Notes on a 68-residue minibinder for a DUF4326 domain-containing protein

The target is a DUF4326 domain-containing protein, and the sequence used here may be one domain of it: MKPDITVVNKHHKAVGEYIGRGSPLGNPIPINNEIGDTRTVVIAKYKVWLDQKIADEDPVVCNELNRLAHIVMQDKPLRLVCYCKPQACHGDVIRAVLLKALKDLK
The starting binder, a minibinder with two long helices, is: MSIRFRLSAEELRRLLDILRAELRRVVERIDSGGNGGEDREEAESDAEFLLEVMDMLEEMLAEAEEEE

Predicted structure:
Amino acid sequence: MKPDITVVNKHHKAVGEYIGRGSPLGNPIPINNEIGDTRTVVIAKYKVWLDQKIADEDPVVCNELNRLAHIVMQDKPLRLVCYCKPQACHGDVIRAVLLKALKDLK
Amino acid sequence: MSIRFRLSAEELRRLLDILRAELRRVVERIDSGGNGGEDREEAESDAEFLLEVMDMLEEMLAEAEEEE
Repeated sequence: MKPDITVVNKHHKAVGEYIGRGSPLGNPIPINNEIGDTRTVVIAKYKVWLDQKIADEDPVVCNELNRLAHIVMQDKPLRLVCYCKPQACHGDVIRAVLLKALKDLK
Repeated sequence: MSIRFRLSAEELRRLLDILRAELRRVVERIDSGGNGGEDREEAESDAEFLLEVMDMLEEMLAEAEEEE
């Protein structure tokens, strides 16, 4: 009944959908110590980037988000696999977007 | 249990639009600030706050839309 979406670390033997570098939802914004792009800053930048891609109806980003939402709509647990947990990461942003999208589809 | 107030789905959508615009401005401040300083530290704190509040509002919006 309640959507089951969790961000998990690949090194914890997690099985799921990969969201790291090279995937359609991978974070394009690198951590850059020279300009002080900390984890929080990079996550904020990612959220702005993702919101813009959704607003632009970018097919690569939107098709992947829809694919992930479809998994959850089948009442299957969705694991978003990254390399960053337990630290905060862009996966938390994706999870929030998917939860909103699922509520909108009902 | 105490509920301070409830926002409608429409009010939540408007608030989220406002906060998205503010987050964009905060990220611009971070990028224009360069290498740290008072303004950059404030912008980083603002970004953290906005992320936390927006997560909360997005969850409330999903619940409000489900009840419709």
All structures and binding effects below are inferred by computation; none has been observed in an experiment.

The first variant carries two helix 2 mutations, glutamate 48 to glutamine and methionine 54 to tyrosine. In the parent, Glu48 only grazes the target's Thr40, while Met54 lies against the target's Lys47. It is this pair that is being evaluated, and the resulting binder is predicted to be a tighter binder of the target than the parent. Gln48 now hydrogen-bonds to Thr40 and rests on it, and Tyr54 keeps the Lys47 contact. An uncharged polar side chain probably suits a threonine better than a carboxylate does, though the two mutations are not separated. Both are carried forward.

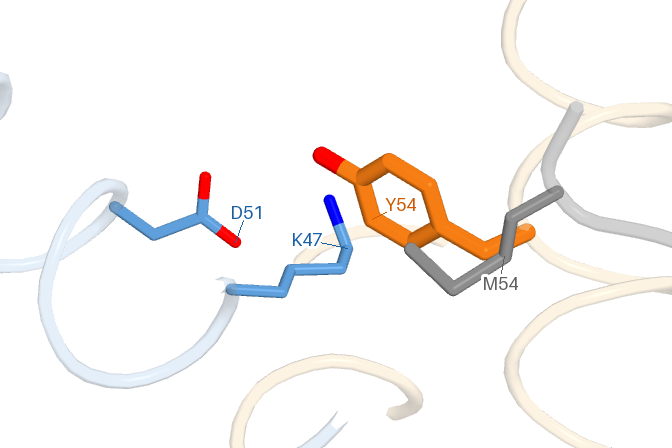
Methionine 54 to tyrosine, old side chain gray and new one orange, with the target's Lys47 and Asp51 in blue. Throughout, dashed lines are the polar contacts of just the one model drawn; the description keeps to bonds found in a majority of the models.

The next variant changes four helix 2 positions: glutamate 44 to leucine, glutamine 48 back to glutamate, leucine 51 to phenylalanine and tyrosine 54 to arginine. In the parent, Glu44 touches Val41, Gln48 bonds to Thr40, Leu51 covers Ile43 and Ala44, and Tyr54 covers Lys47. Together these mutations are likely, relative to the parent, to be strongly detrimental to binding the target. The prediction settles on no trustworthy arrangement, so no new contacts can be read. Placing Arg54 by Lys47 sets like charges together, which may contribute. The parent stays.

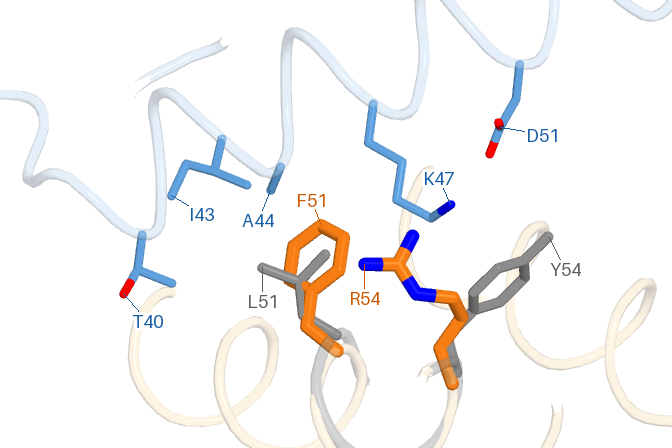
Leucine 51 to phenylalanine and tyrosine 54 to arginine, the variant laid onto the earlier design's pose, near the target's Thr40, Ile43, Ala44, Lys47 and Asp51.

Now both helices change: arginine 24 to methionine, isoleucine 30 to methionine, glutamate 44 to tyrosine and tyrosine 54 to histidine. The parent's Arg24 lies on the target's Val48, Ile30 and Glu44 both meet Val41, and Tyr54 covers Lys47. What this set does, basically, is reduce predicted binding by a large margin. Again the modelled complex is too uncertain to give contacts, and nothing isolates the cause. The parent is kept.

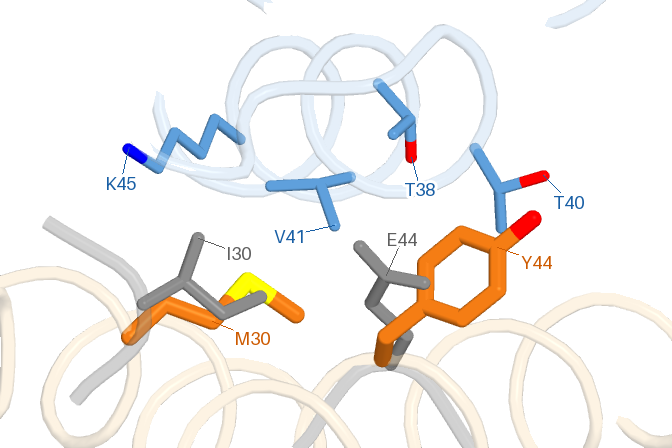
Glutamate 44 to tyrosine and isoleucine 30 to methionine, near the target's Thr38, Thr40, Val41 and Lys45.

Four more mutations follow: leucine 23 to histidine, arginine 24 to phenylalanine and aspartate 31 to valine in helix 1, and glutamate 65 to glutamine in the C-terminal tail. Leu23 covers the target's Lys47 and Val48, Arg24 lies on Val48, Asp31 forms a salt bridge with Lys45, and Glu65 sits near the like-charged Asp104. Upon these mutations, the complex with the target is predicted to form far less readily. No dependable pose emerges. Val31 cannot pair with Lys45, a plausible part of the loss, but the set cannot be divided. The parent remains.

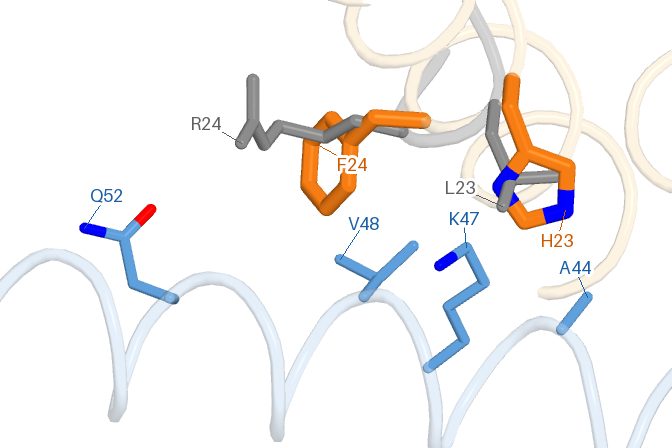
Arginine 24 to phenylalanine and leucine 23 to histidine, the variant laid onto the earlier design's pose, near the target's Ala44, Lys47, Val48 and Gln52.

The next variant combines arginine 20 to threonine in helix 1, glutamate 58 to valine in helix 2 and glutamate 66 to aspartate in the tail. In the parent, Arg20 lies on the target's Asp51, Glu58 pairs with Lys100, and Glu66 has no steady partner. Assuming the binder acquires all three, the complex with the target is expected to be more stable. Thr20 makes only slight contact, but Val58 settles on Ala96 and Leu99, and Asp66 forms a salt bridge with Lys103. Elsewhere, Arg13 pairs with Asp104. Nonpolar contact at Val58 may outweigh the lost ion pair, though the credit is shared. This variant becomes the parent.

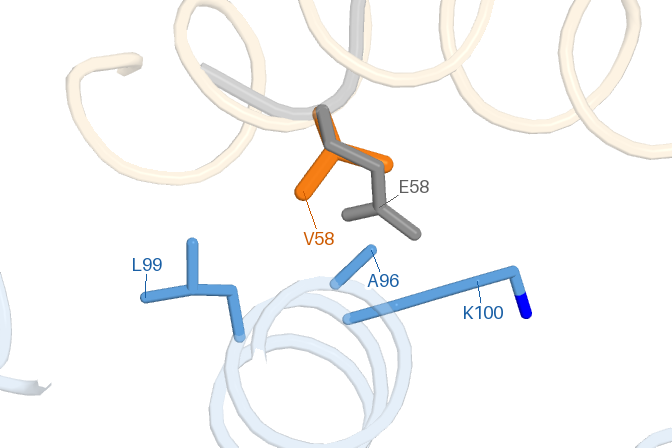
Glutamate 58 to valine, the old binder laid onto the new pose, near the target's Ala96, Leu99 and Lys100.

Arginine 40 to phenylalanine, near the start of helix 2, is tried with alanine 64 to valine in the tail. Arg40 forms a salt bridge with the target's Asp37, and the backbone of Ala64 hydrogen-bonds to Lys103. The interaction between the target and this variant is predicted to be essentially unaffected. Phe40 moves onto Thr38 and Val41, and Glu44 gains a hydrogen bond to Thr38, while residue 64 keeps only a light touch on Lys103. New nonpolar contact may be offsetting the lost polar ones. Neither mutation is carried forward.

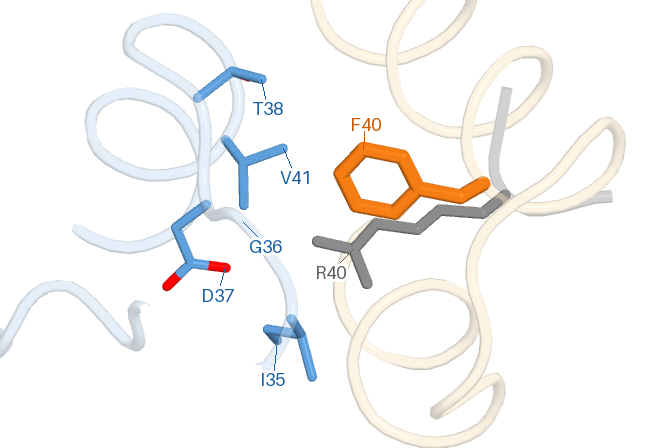
Arginine 40 to phenylalanine, near the target's Ile35, Gly36, Asp37, Thr38 and Val41.

This variant carries aspartate 17 to glutamate in helix 1, and arginine 40 to serine, tyrosine 54 to glutamate and glutamate 59 to arginine in helix 2. Asp17 barely reaches the target's Lys100, Arg40 pairs with Asp37, Tyr54 covers Lys47 and Ala96, and Glu59 bridges Lys2 and Arg95. It is this foursome that is being evaluated, and the resulting binder is predicted to be a looser binder of the target than the parent. Glu54 does form a salt bridge with Lys47, but Ser40 touches nothing steadily and Arg59 now faces Arg95. That like-charge clash is a likely contributor. The parent stands.

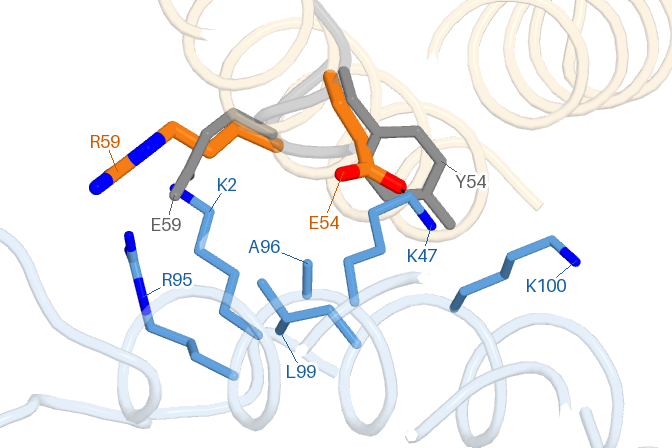
Tyrosine 54 to glutamate and glutamate 59 to arginine, near the target's Lys2, Lys47, Arg95, Ala96, Leu99 and Lys100.

Next come alanine 9 to proline and leucine 23 to valine in helix 1, with arginine 40 to phenylalanine tried again in helix 2. Ala9 is away from the target, Leu23 lies on the target's Ala44 and Lys47, and Arg40 pairs with Asp37. The three together are likely, relative to the parent, to be beneficial for binding the target. Pro9 still touches nothing, Val23 keeps both of its predecessor's contacts, and Phe40 covers Gly36 and Val41. Glu44 again bonds to Thr38. Nonpolar contact at Phe40 may help, but the same mutation made no clear difference in its earlier pairing, so the source of the gain is unresolved. All three are carried forward.

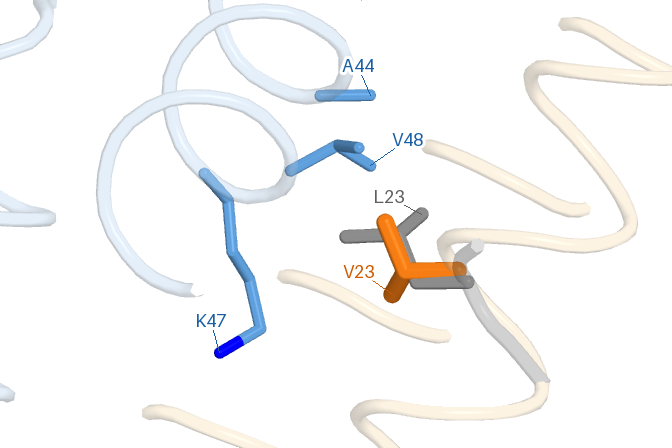
Leucine 23 to valine, near the target's Ala44, Lys47 and Val48.

Three loop positions change now: isoleucine 3 to proline near the N-terminus, asparagine 35 to leucine between the helices, and glutamate 65 to valine in the tail. The first two have no steady target contact, and Glu65 only brushes the target's Lys103. What this set does, basically, is leave predicted binding about as it was. None of the new residues makes a steady contact, which fits the flat result. The parent is unchanged.

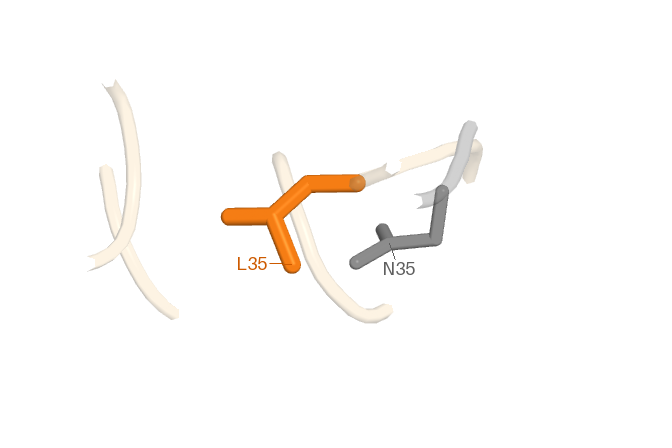
Asparagine 35 to leucine, with no target residue close enough to be drawn.

The next variant has valine 23 back to leucine, tyrosine 54 to tryptophan, alanine 62 to valine and aspartate 66 to glutamate. Val23 lies on the target's Ala44 and Lys47, Tyr54 on Lys47 and Ala96, Ala62 on Leu99, and Asp66 pairs with Lys103 and Lys106. Upon these mutations, the complex is predicted to form about as readily. Trp54 extends to Val93 and Val97, but Glu66 keeps only Lys103, and Glu63 loses its salt bridge with Lys2. Gains and losses may roughly cancel. The parent is retained.

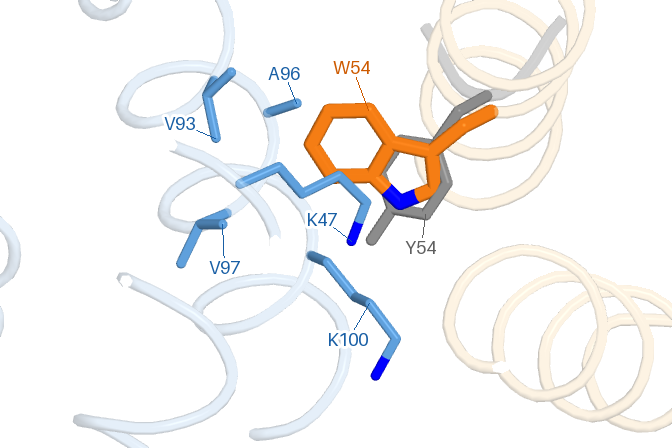
Tyrosine 54 to tryptophan, near the target's Lys47, Val93, Ala96, Val97 and Lys100.

Tryptophan at 54 returns, now with phenylalanine 40 to isoleucine and aspartate 55 to lysine, all in helix 2. Phe40 covers the target's Gly36 and Val41, Tyr54 covers Lys47 and Ala96, and Asp55 only skims Asp92 and Ala96. Assuming the binder acquires these mutations, the complex with the target is expected to be about as stable as before. Trp54 again reaches Val93 and Val97, whereas Ile40 loses steady contact. The wider aromatic surface may compensate for that loss. The parent stays in place.

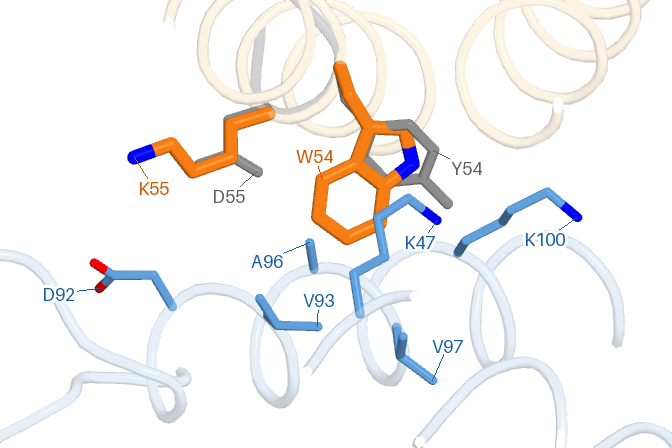
Tyrosine 54 to tryptophan and aspartate 55 to lysine, near the target's Lys47, Asp92, Val93, Ala96, Val97 and Lys100.

Leucine 16 to glutamate in helix 1 is joined by leucine 51 to glutamate and glutamate 59 to tyrosine in helix 2. Leu16 lies on the target's Lys100, Leu51 covers Ile43 and Ala44, and Glu59 bridges Lys2 and Arg95. The interaction between the target and this variant is predicted to suffer severely. No reliable pose is available. A charge at 51, where the parent meets nonpolar residues, is a reasonable suspect, as is the loss of Glu59's charge. The parent is kept.

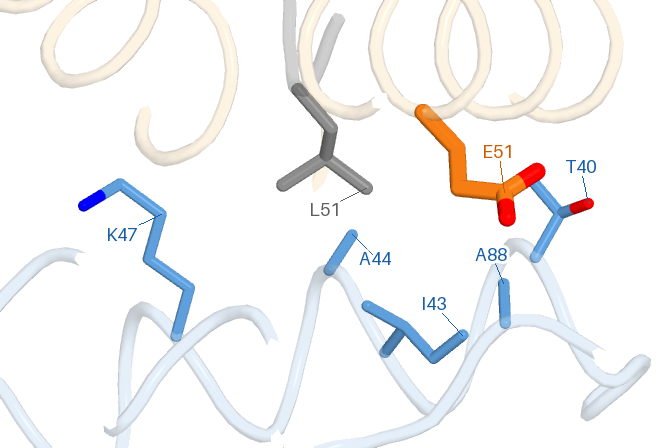
Leucine 51 to glutamate, near the target's Thr40, Ile43, Ala44, Lys47 and Ala88.

The following variant has arginine 24 to tryptophan, glutamate 44 to histidine and aspartate 66 to tyrosine. Arg24 lies on the target's Val48 and hydrogen-bonds to Gln52, Glu44 bonds to Thr38 and also touches Thr40, and Asp66 pairs with Lys103 and Lys106. It is this trio that is being evaluated, and the resulting binder is predicted to be a much looser binder of the target than the parent. The pose cannot be trusted, so contacts offer no explanation. Tyr66 does give up a negative charge beside two lysines, which may matter. The parent remains.

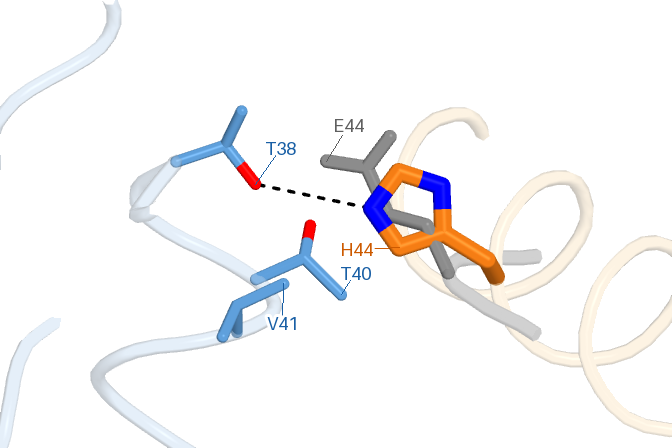
Glutamate 44 to histidine, near the target's Thr38, Thr40 and Val41.

Here arginine 13 becomes methionine, leucine 16 glutamate, glutamate 63 aspartate and aspartate 66 leucine. Arg13 pairs with the target's Asp104, Leu16 lies on Lys100, Glu63 pairs with Lys2, and Asp66 pairs with Lys103 and Lys106. These four mutations are likely, relative to the parent, to be detrimental to binding the target. Glu16 gains a salt bridge with Lys100, but Met13 touches nothing steadily, Asp63 barely meets Lys2, and Leu66 turns to Met1. The loss of several ion pairs probably outweighs the one gained. The parent is not replaced.

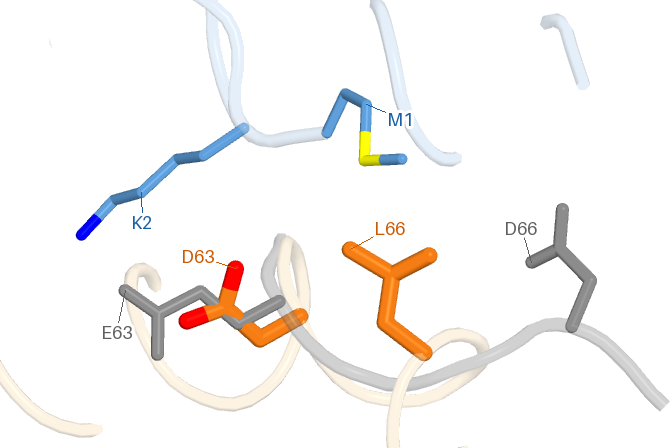
Aspartate 66 to leucine and glutamate 63 to aspartate, the old binder laid onto the new pose, near the target's Met1 and Lys2.

Four mutations come next: phenylalanine 5 to threonine in the N-terminal loop, leucine 16 to isoleucine and threonine 20 back to arginine in helix 1, and glutamate 42 to arginine in helix 2. Phe5 and Glu42 have no steady target contact, Leu16 lies on the target's Lys100, and Thr20 hydrogen-bonds to Lys47. What this set does, basically, is boost predicted binding. Ile16 keeps the Lys100 contact, and Arg20 forms a salt bridge with Asp51 despite sitting near Lys47 and Lys100. Tyr54 gains a hydrogen bond to Lys47. The Asp51 pairing may help, but no single mutation is isolated. All four are carried forward.

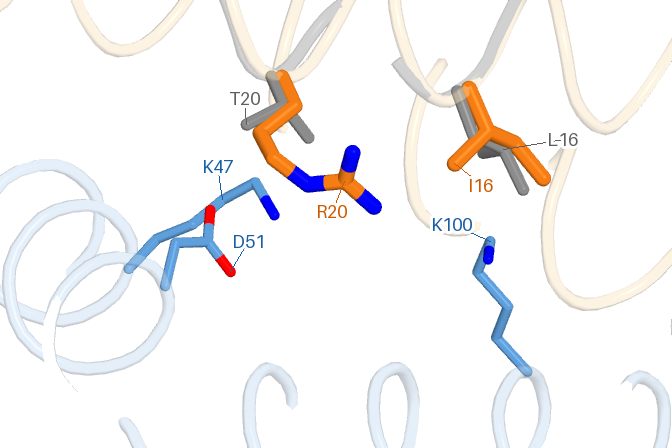
Threonine 20 to arginine and leucine 16 to isoleucine, near the target's Lys47, Asp51 and Lys100.

Arginine 20 goes to threonine once more, with alanine 62 to valine in helix 2 and glutamate 65 to valine in the tail. Arg20 pairs with the target's Asp51, Ala62 lies on Leu99, and Glu65 barely meets Lys103. Upon these mutations, the complex with the target is predicted to form about as readily. Thr20 bonds to Lys47 instead, Val62 reaches Lys103 as well as Leu99, and Val65 now rests on Lys103. The added nonpolar contact may balance the lost salt bridge. The parent is not replaced.

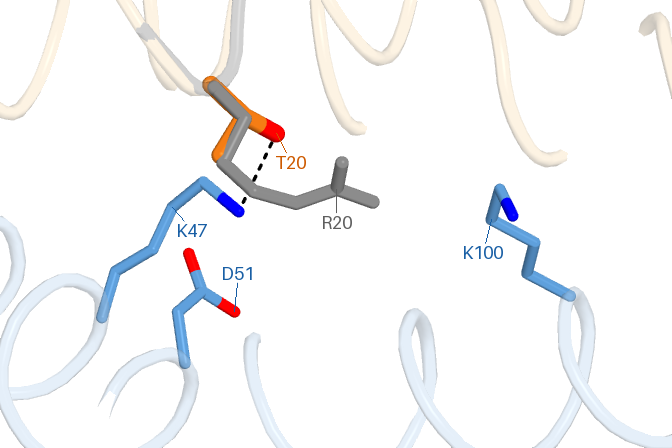
Arginine 20 to threonine, near the target's Lys47, Asp51 and Lys100.

The overall best is therefore the variant with Thr5, Ile16, Arg20 and Arg42 added, predicted to bind far better than the starting design: MSIRTRLSPEELRRLIDILRAEVRRVVERIDSGGNGGEDFERAESDAQFLLEVYDMLVEMLAEAEDEE

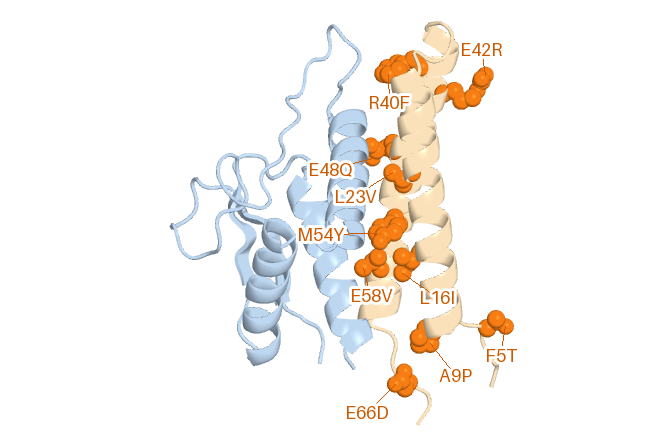
The whole final complex, target pale blue and binder pale orange, with side chains that differ from the start as orange spheres.

Taken together, the predictions favor a binder that lays nonpolar side chains between the target's many lysines and answers those lysines with acids at the edges. In the middle, Leu51 meets Ile43 and Ala44, and the two variants that replace it, with phenylalanine or glutamate, both fare far worse, though always in company. Position 23 accepts valine or leucine. Position 58 appears suited to valine against Ala96 and Leu99. Position 54 favors an aromatic ring over Lys47: tyrosine and tryptophan both hold up, while arginine, histidine and glutamate appear only in losing sets. Position 16 seems to want leucine or isoleucine, since glutamate there appears only in losing sets even when it pairs with Lys100.

Among the charged positions, Glu59 near Lys2 and Arg95 is worth keeping, as are Asp31 near Lys45, Glu63 near Lys2 and an acid at 66 near Lys103. Arg13 answers Asp104. Arg24 and Glu44 are best left alone, because every variant that replaces either is predicted far worse, although other mutations always accompany them. Gln48 suits Thr40.

Some positions are forgiving. Arginine and threonine both serve at 20, and valine is tolerated at 62 and 65. Phenylalanine at 40 is compatible with good predicted binding but not shown to be essential, since isoleucine there coincides with no clear loss. The main things to avoid are positive charge facing the target's lysines and arginines, and charge placed against Ile43 and Ala44.